The target is a high-potential iron-sulfur protein family domain from Oceanospirillales: MQSRRDFLKKTAIGASLIPLATVSLADDKVVSVDEPMAKNFGYILNAADAKGEEKYQAGQKCENCVLYVEGNKGCNLFQGRQVNPEGWCRAWALKPGTTL

The starting design is an 82-residue minibinder: AINFKKLKKILKKIKKRAKKKKIKNMKKIEKILKGPLSKTTLNEIIDNLLELMIQLAKDQKQQKDSEQITKEISKFMELFLG

Modelled complex:
């Protein structure tokens, strides 16, 4: 009879490890070049590698894009997640009031 | 699974707040949804949603409303493409 209640206590011990496994979700804060959104828009970490892209023009990079968020390297195309400031994607558009 | 009902709700929210300059992109999306869908027309929807997002980002007078709608557009694109 006591073994039934002891079994439930042992099950509860295993649940304490789950929060530690989710702490490394810091990768959800950084855009991966392999995710479907990044692949669809051709996101790359270095704009110099965009030479073969039809829409690419020299000087375009995440840092000068209208969707780029200063201060945390965010991009609003990816819901504010971090991009490389030297990166590029085909969704690039110039910040108002700036020039290449 | 494409959820066009969610897209139509997003467009309705944009129409309530957007004046004339954003309506052109929304009309293009609505026209596409009435016709046969292909990979090309689905890509056109994404491109028009991107243009709406860019126009919202450039609109400095209503940034709080623009940020909420931009978040909804980005979430739809993610579900649509994922």
């Amino acid at each position: 009879m006591q073994s039934r209640r002891d079994f439930l206590k042992k099950t509860a011990i295993g649940a304490s490890l789950i929060p530690l496994a989710t702490v490394s979700l810091a990768d959800d804060k950084v855009v991966s070049v392999d995710e479907p959104m990044a692949k669809n828009f051709g996101y790359i970490l270095n704009a110099a590698d965009a030479k073969g892209e039809e829409k690419y023009q020299a000087g375009q990079k995440c840092e000068n894009c209208v969707l780029y968020v200063e201060g945390n390297k965010g991009c609003n195309l990816f819901q504010g997640r971090q991009v490389n400031p030297e990166g590029w994607c085909r969704a690039w558009a110039l910040k108002p009031g700036t020039t290449l | 699974a494409i959820n066009f009902k969610k897209l139509k709700k997003i467009l309705k929210k944009i129409k309530k707040r957007a004046k004339k300059k954003k309506i052109k992109n929304m009309k293009k999306i609505e026209k596409i949804l009435k016709g046969p869908l292909s990979k090309t027309t689905l890509n056109e929807i994404i491109d028009n949603l991107l243009e709406l997002m860019i126009q919202l980002a450039k609109d400095q007078k209503q940034q709080k409303d623009s940020e909420q709608i931009t978040k909804e557009i980005s979430k739809f694109m993610e579900l649509f493409l994922g």

The target site combines the helical residues Pro36, Met37, Asn40 and Phe41 with loops carrying Val66, Leu67, Asn76, Leu77, Gln79, Arg90, Ala91, Ala93 and Pro96. The binder faces it with helices 3 and 4. All structures and binding outcomes here are computed predictions, and none comes from an assay. Each trial makes substitutions in the current lead, initially the starting design, and is compared with it.

Problem: What happens with Ile54→Met in helix 3 and Glu78→Asp in helix 4?

Solution: Predicted binding is greatly reduced, and the variant cannot be placed reliably on the target. Ile54 had rested against target Val66 and Ala93, while Glu78 touched target Met37, hydrogen-bonded to Gln79 and formed a salt bridge with Arg81. Aspartate keeps the charge but may lack the reach, and flexible methionine may fit less snugly than isoleucine.

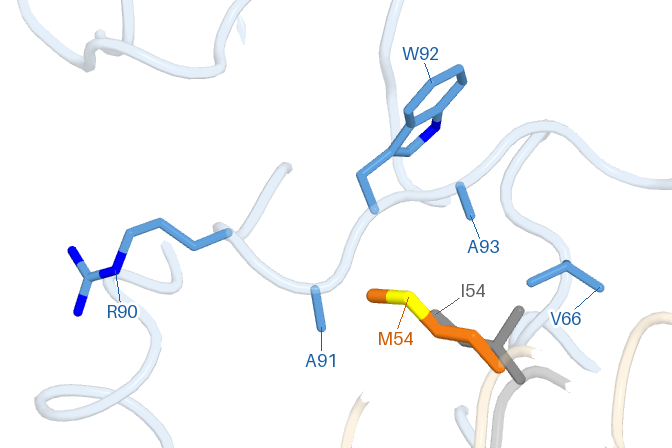
Ile54→Met near target Val66 and Ala93, with the old side chain gray, the new one orange and target residues blue. Throughout, dashed lines are the polar contacts of just the one model drawn; some don't hold up in repeat predictions, and the text doesn't count them.

Problem: How does the design respond to Ile23→Pro in a loop and Phe76→Val in helix 4?

Solution: Predicted binding is improved, and this becomes the current lead. Neither position holds a steady contact with the target before or after, although binder Lys71 now meets target Gln79. The effect may be indirect, and the contacts do not explain it well.

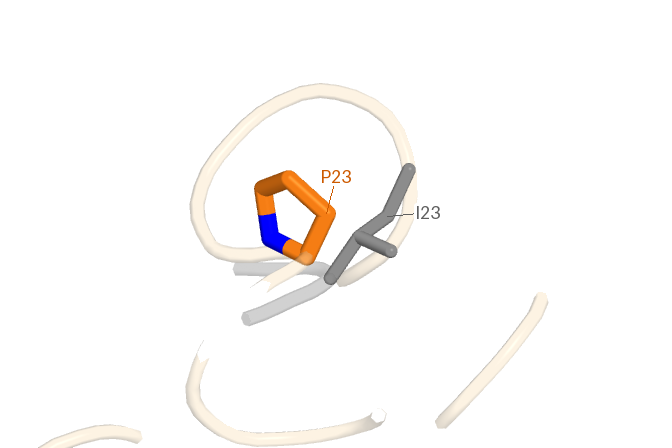
Ile23→Pro, with no target residue near enough to draw.

Problem: What follows from Ala57→Gln in helix 3 together with Glu78→Ala?

Solution: The variant is expected to be a much weaker binder, and no dependable binding arrangement emerges. Ala57 had sat against target Val66, a nonpolar neighbor that offers little to glutamine's amide. Alanine at 78 cannot make glutamate's polar links to target Gln79 and Arg81. Either substitution could be responsible.

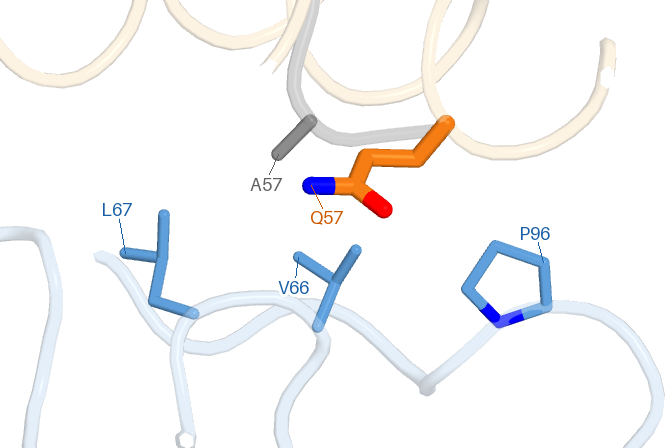
Ala57→Gln beside target Val66, Leu67 and Pro96.

Problem: What do Lys58→Ala in helix 3 and Leu81→Glu in helix 4 do?

Solution: They sharply reduce predicted binding and leave the binder's position uncertain. Lys58 had lain against target Pro96, and Leu81 against target Met37 and Asn40. Alanine removes the long lysine stem, while glutamate brings a charge to a spot beside methionine that probably prefers a hydrocarbon.

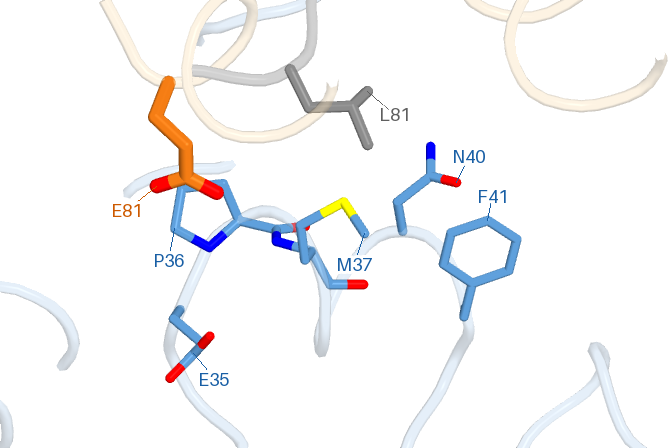
Leu81→Glu near target Pro36, Met37 and Asn40.

Problem: How does the binder fare with Pro36→Gly in one of its loops and Lys58→Tyr?

Solution: Predicted binding is again greatly reduced, with no trustworthy model of the complex. Binder Pro36 had no lasting target contact, but glycine could loosen its loop. At 58, a rigid ring may be unable to follow lysine's path along target Pro96. Both replacements of Lys58 came with a second substitution, so its importance remains an inference.

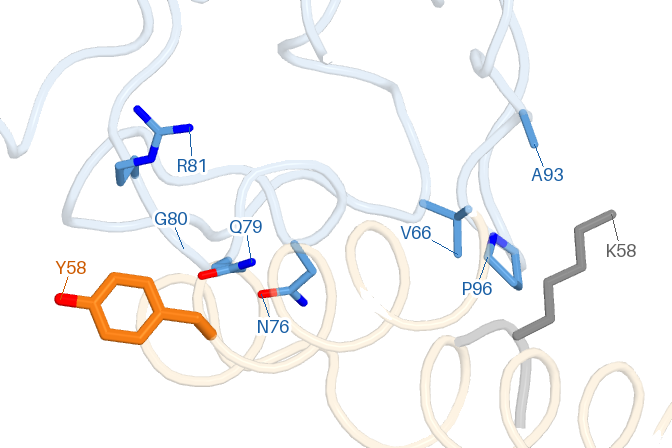
Lys58→Tyr, with target residues including Val66, Ala93 and Pro96.

Problem: What is the effect of Lys75→Leu and Glu78→Asp, both in helix 4?

Solution: A far weaker binder is expected, and it finds no well-defined place on the target. Lys75 and Glu78 had both contacted target Gln79, with Glu78 also reaching Met37 and Arg81. Shortening both side chains may pull them away from this polar edge of the site.

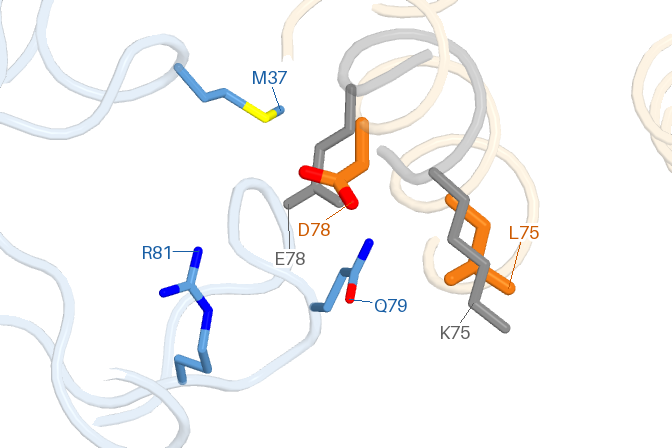
Glu78→Asp and Lys75→Leu near target Met37, Gln79 and Arg81.

Problem: What comes of Leu81→Ile and Gly82→Ser at the binder's C-terminus?

Solution: This variant is expected to be a stronger binder and takes over as the current lead. Ile81 keeps leucine's contacts with target Met37 and Asn40 and adds Pro36, which Ser82 only brushes, as glycine did. Binder Ser74 gains a hydrogen bond to target Gln79, while binder Ile46 loses its packing against target Phe41. Isoleucine's shape plausibly suits this patch, though serine may also contribute.

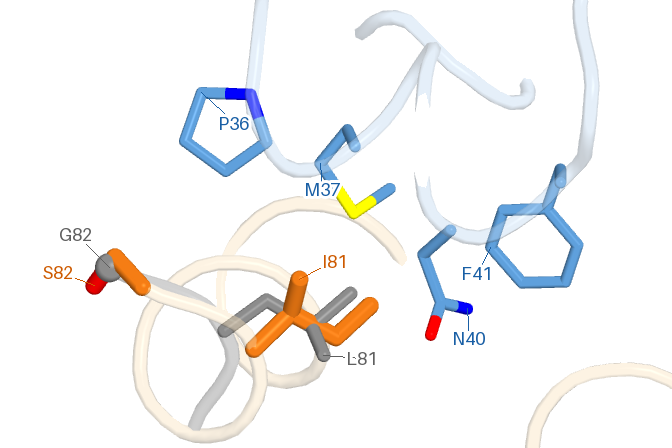
Leu81→Ile and Gly82→Ser beside target Pro36, Met37, Asn40 and Phe41.

Problem: What happens when Gln60→Val, in the loop after helix 3, accompanies Glu78→Asp?

Solution: Predicted binding is steeply reduced, and the model cannot settle where the binder sits. Gln60 had only grazed target Pro96, and Glu78 in this lead rests against target Met37 without its earlier polar links. Aspartate's recurrence in weakened variants suggests that side-chain length matters at 78, although it is never tested alone.

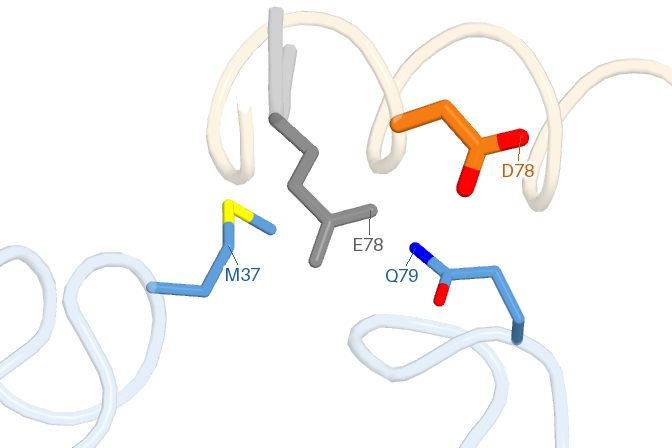
Glu78→Asp near target Met37 and Gln79.

Problem: How do Leu50→Thr in helix 3 and Lys61→Ala in the following loop affect the design?

Solution: They greatly reduce predicted binding, and the binder adopts a different orientation. Leu50 had touched target Ala91, whereas Thr50 hydrogen-bonds to target Asn40 and meets Phe41. Ala61 contacts target Val66, where lysine had no regular partner. These new contacts belong to the shifted arrangement and apparently do not make up for losing leucine's nonpolar fit.

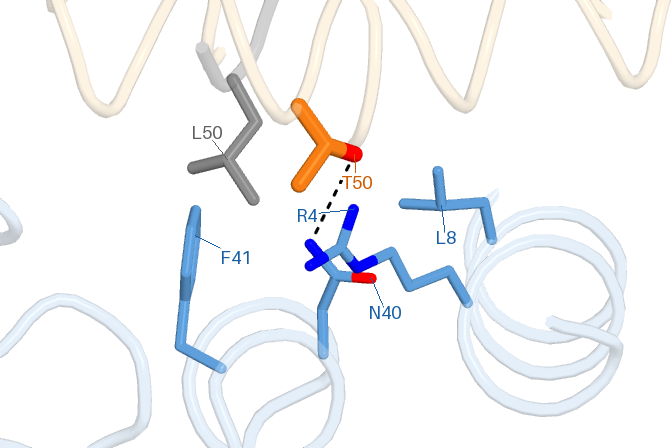
Leu50→Thr near target Asn40 and Phe41.

Problem: What results from Ile46→Leu and Ala57→Lys, both in helix 3?

Solution: Predicted binding is essentially unchanged, so the current lead stays. Ile46 had faint contact with target Asn40 and Phe41, and leucine has none that persists. Lys57 trades alanine's contact with target Val66 for Leu67 and Asn76. Binder Met53, Ile54 and Met77 gain contacts, but Ser74 loses its hydrogen bonds, so gains and losses may cancel. Position 57 can accommodate a long side chain, at least in this pairing.

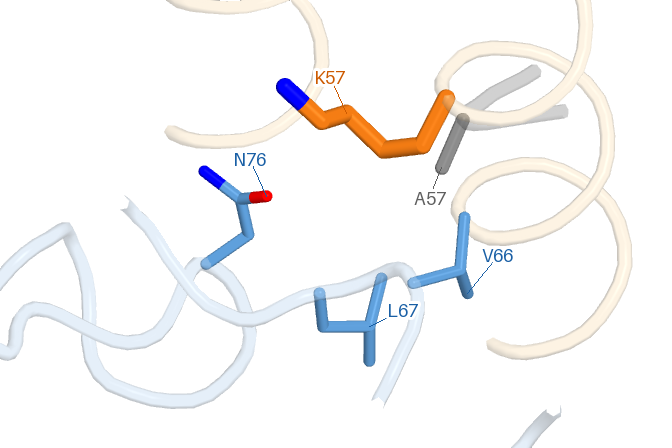
Ala57→Lys beside target Val66, Leu67 and Asn76.

Problem: What do Thr70→Ser and Ser74→Val do in helix 4?

Solution: The result is expected to be a much weaker binder. Ser70 goes beyond threonine's contact with target Asn76, hydrogen-bonding to that residue's backbone and to Gln79. Val74, however, gives up serine's hydrogen bonds to the target Leu77 backbone and Gln79, touching Met37 instead. Binder Ala57, Lys75 and Glu78 also lose contacts, which suggests that branched valine pushes the helix out of place.

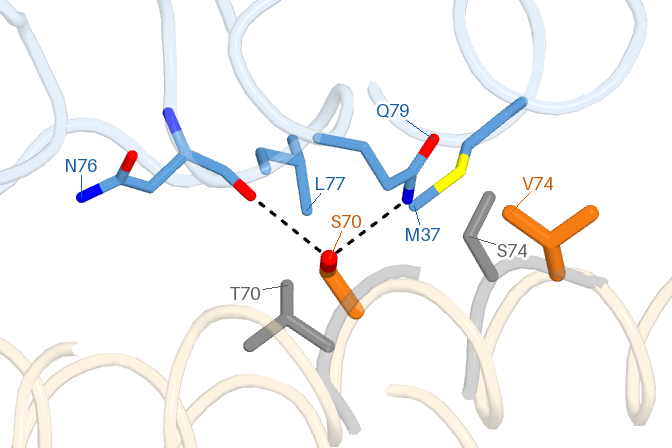
Ser74→Val and Thr70→Ser near target Met37, Asn76, Leu77 and Gln79.

Problem: What is the outcome of Met53→Ile in helix 3 with Glu78→Asp?

Solution: Predicted binding is greatly reduced. Met53 had spanned target Leu67 and Leu77, but isoleucine reaches only Leu67. Asp78 loses glutamate's contact with target Met37. Both substitutions preserve the chemical class while shortening the side chain, so lost reach is a likely explanation.

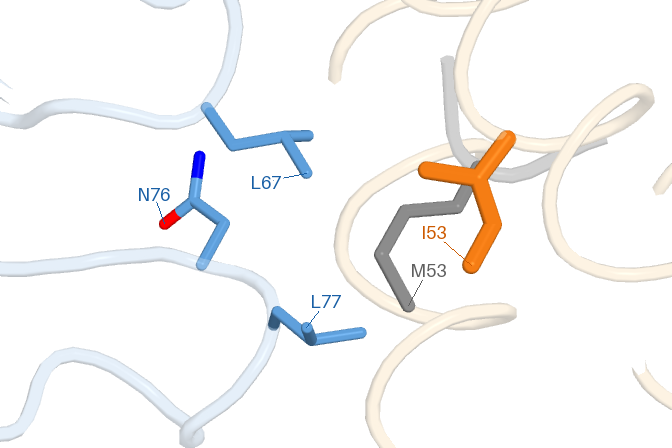
Met53→Ile near target Leu67, Asn76 and Leu77.

Problem: How does helix 4 take Glu67→Leu and Ile81→Tyr?

Solution: A far weaker binder is expected. Binder position 67 only skims target Asn76 with either side chain. Tyr81 retains the contacts with target Pro36, Met37 and Asn40, and even hydrogen-bonds to Asn40. Yet binder Lys71, Ser74 and Lys75 all lose interactions with target Gln79. The bulky ring may tilt the helix, gaining locally at a cost farther along.

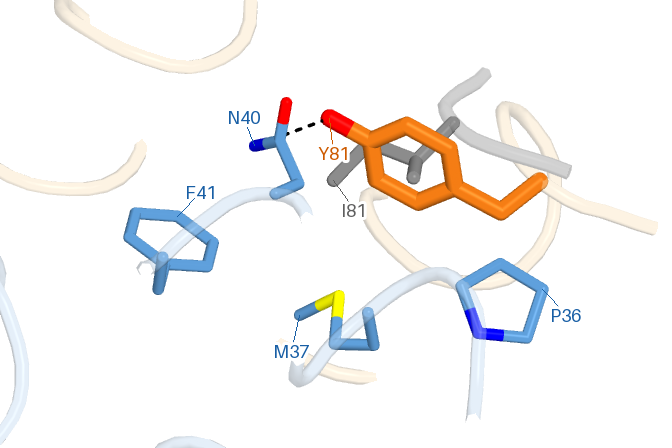
Ile81→Tyr beside target Pro36, Met37, Asn40 and Phe41.

Problem: What happens with Lys71→Arg and Ser74→Arg in helix 4?

Solution: Predicted binding is sharply reduced. Lys71 had leaned on target Asn76 and Gln79, whereas Arg71 has no stable partner. Arg74 still touches target Leu77 and Gln79, but serine's hydrogen bonds give way to a bond with the Asn76 backbone, and binder Lys75 loses target Gln79. Like valine, arginine may be too bulky here.

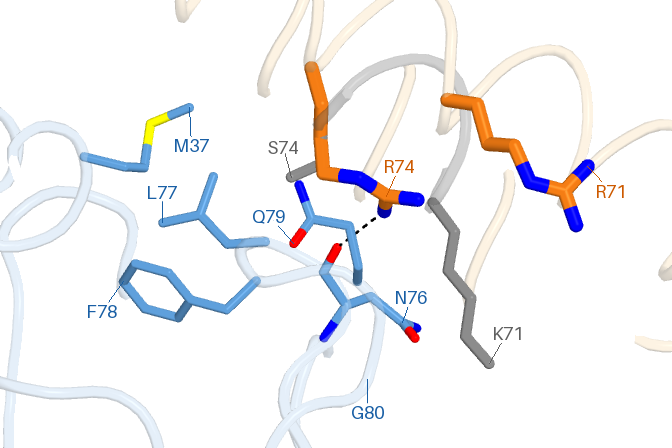
Ser74→Arg and Lys71→Arg near target Asn76, Leu77 and Gln79.

Problem: What follows from Thr70→Val and Ser74→Ala?

Solution: Predicted binding is improved, and both substitutions pass into the current lead. Val70 contacts target Asn76 as threonine did, and Ala74 rests against target Leu77 without serine's hydrogen bonds. Binder Glu67 gains a hydrogen bond to target Asn76, and Lys71 gains a backbone hydrogen bond with target Gln79. Serine's hydroxyl is thus dispensable in this pairing. Small size probably matters more at 74, though the gain cannot be assigned to either substitution alone.

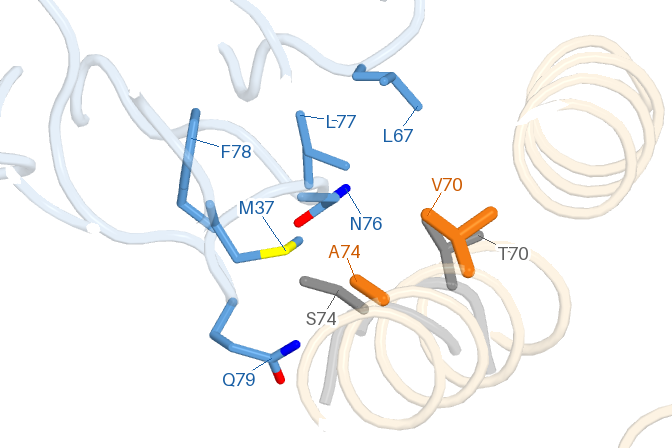
Ser74→Ala and Thr70→Val near target Asn76, Leu77 and Gln79.

Problem: How does the design respond to Met53→Ile with Met77→Leu in helix 4?

Solution: It is expected to be a weaker binder. Ile53 again keeps target Leu67 but misses target Leu77. Leucine at binder position 77 preserves methionine's contacts with target Met37 and Phe41. Binder Ile81 picks up target Phe41, but the salt bridge from binder Asp47 to target Arg90 disappears. The repeated lost contact at 53 suggests that methionine's length is useful.

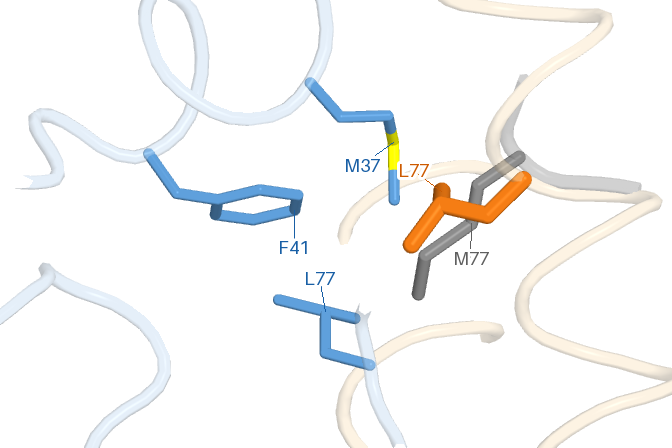
Met77→Leu near target Met37, Phe41 and Leu77.

Problem: What do Leu50→Tyr and Ala57→Leu bring to helix 3?

Solution: Predicted binding is greatly reduced. Leu50 had nestled against target Phe41 and Ala91; tyrosine hydrogen-bonds to the Ala91 backbone but leaves Phe41. Leu57 keeps target Val66 and adds Leu67. Meanwhile binder Asp47, Lys58 and Glu67 lose their links to target Arg90, Pro96 and Asn76, respectively. Since lysine was tolerated at 57, tyrosine is a plausible source of disruption, but leucine may share in it.

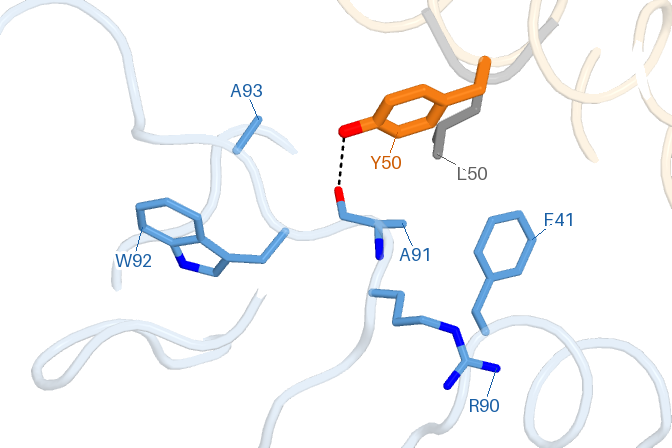
Leu50→Tyr near target Phe41, Arg90 and Ala91.

The best design overall carries Ile23→Pro, Thr70→Val, Ser74→Ala, Phe76→Val, Leu81→Ile and Gly82→Ser. It has a confidently modelled interface and is expected to be a much stronger binder than the starting design.

Its sequence is: AINFKKLKKILKKIKKRAKKKKPKNMKKIEKILKGPLSKTTLNEIIDNLLELMIQLAKDQKQQKDSEQIVKEIAKVMELFIS

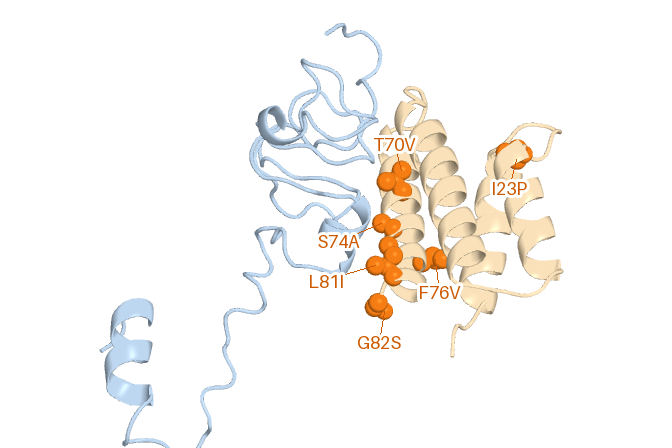
The final complex, with the target pale blue, the binder pale orange and side chains that differ from the start as orange spheres.

For this target, the predictions favor a closely fitted, largely nonpolar face across two helices, though paired substitutions make each single-residue preference tentative. On binder helix 3, they favor leucine at 50 against target Phe41 and Ala91, a long methionine at 53 spanning target Leu67 and Leu77, and isoleucine at 54 over target Ala93. Binder Asp47 pairs with target Arg90, and binder Lys58 lies along target Val66 and Pro96.

On helix 4, they favor valine at 70 with a small alanine at 74, letting binder Glu67, Lys71 and Lys75 engage target Asn76 and Gln79. Around target Met37, they favor methionine at 77, the full length of glutamate at 78 and a compact hydrophobic isoleucine at 81.

The changes to avoid, on these predictions, are shortening 53 or 78, replacing Lys58, enlarging 74, and putting polar, charged or aromatic side chains at 50 or 81. A new hydrogen bond appears to be worth little when the fit of the rest of the helix is lost.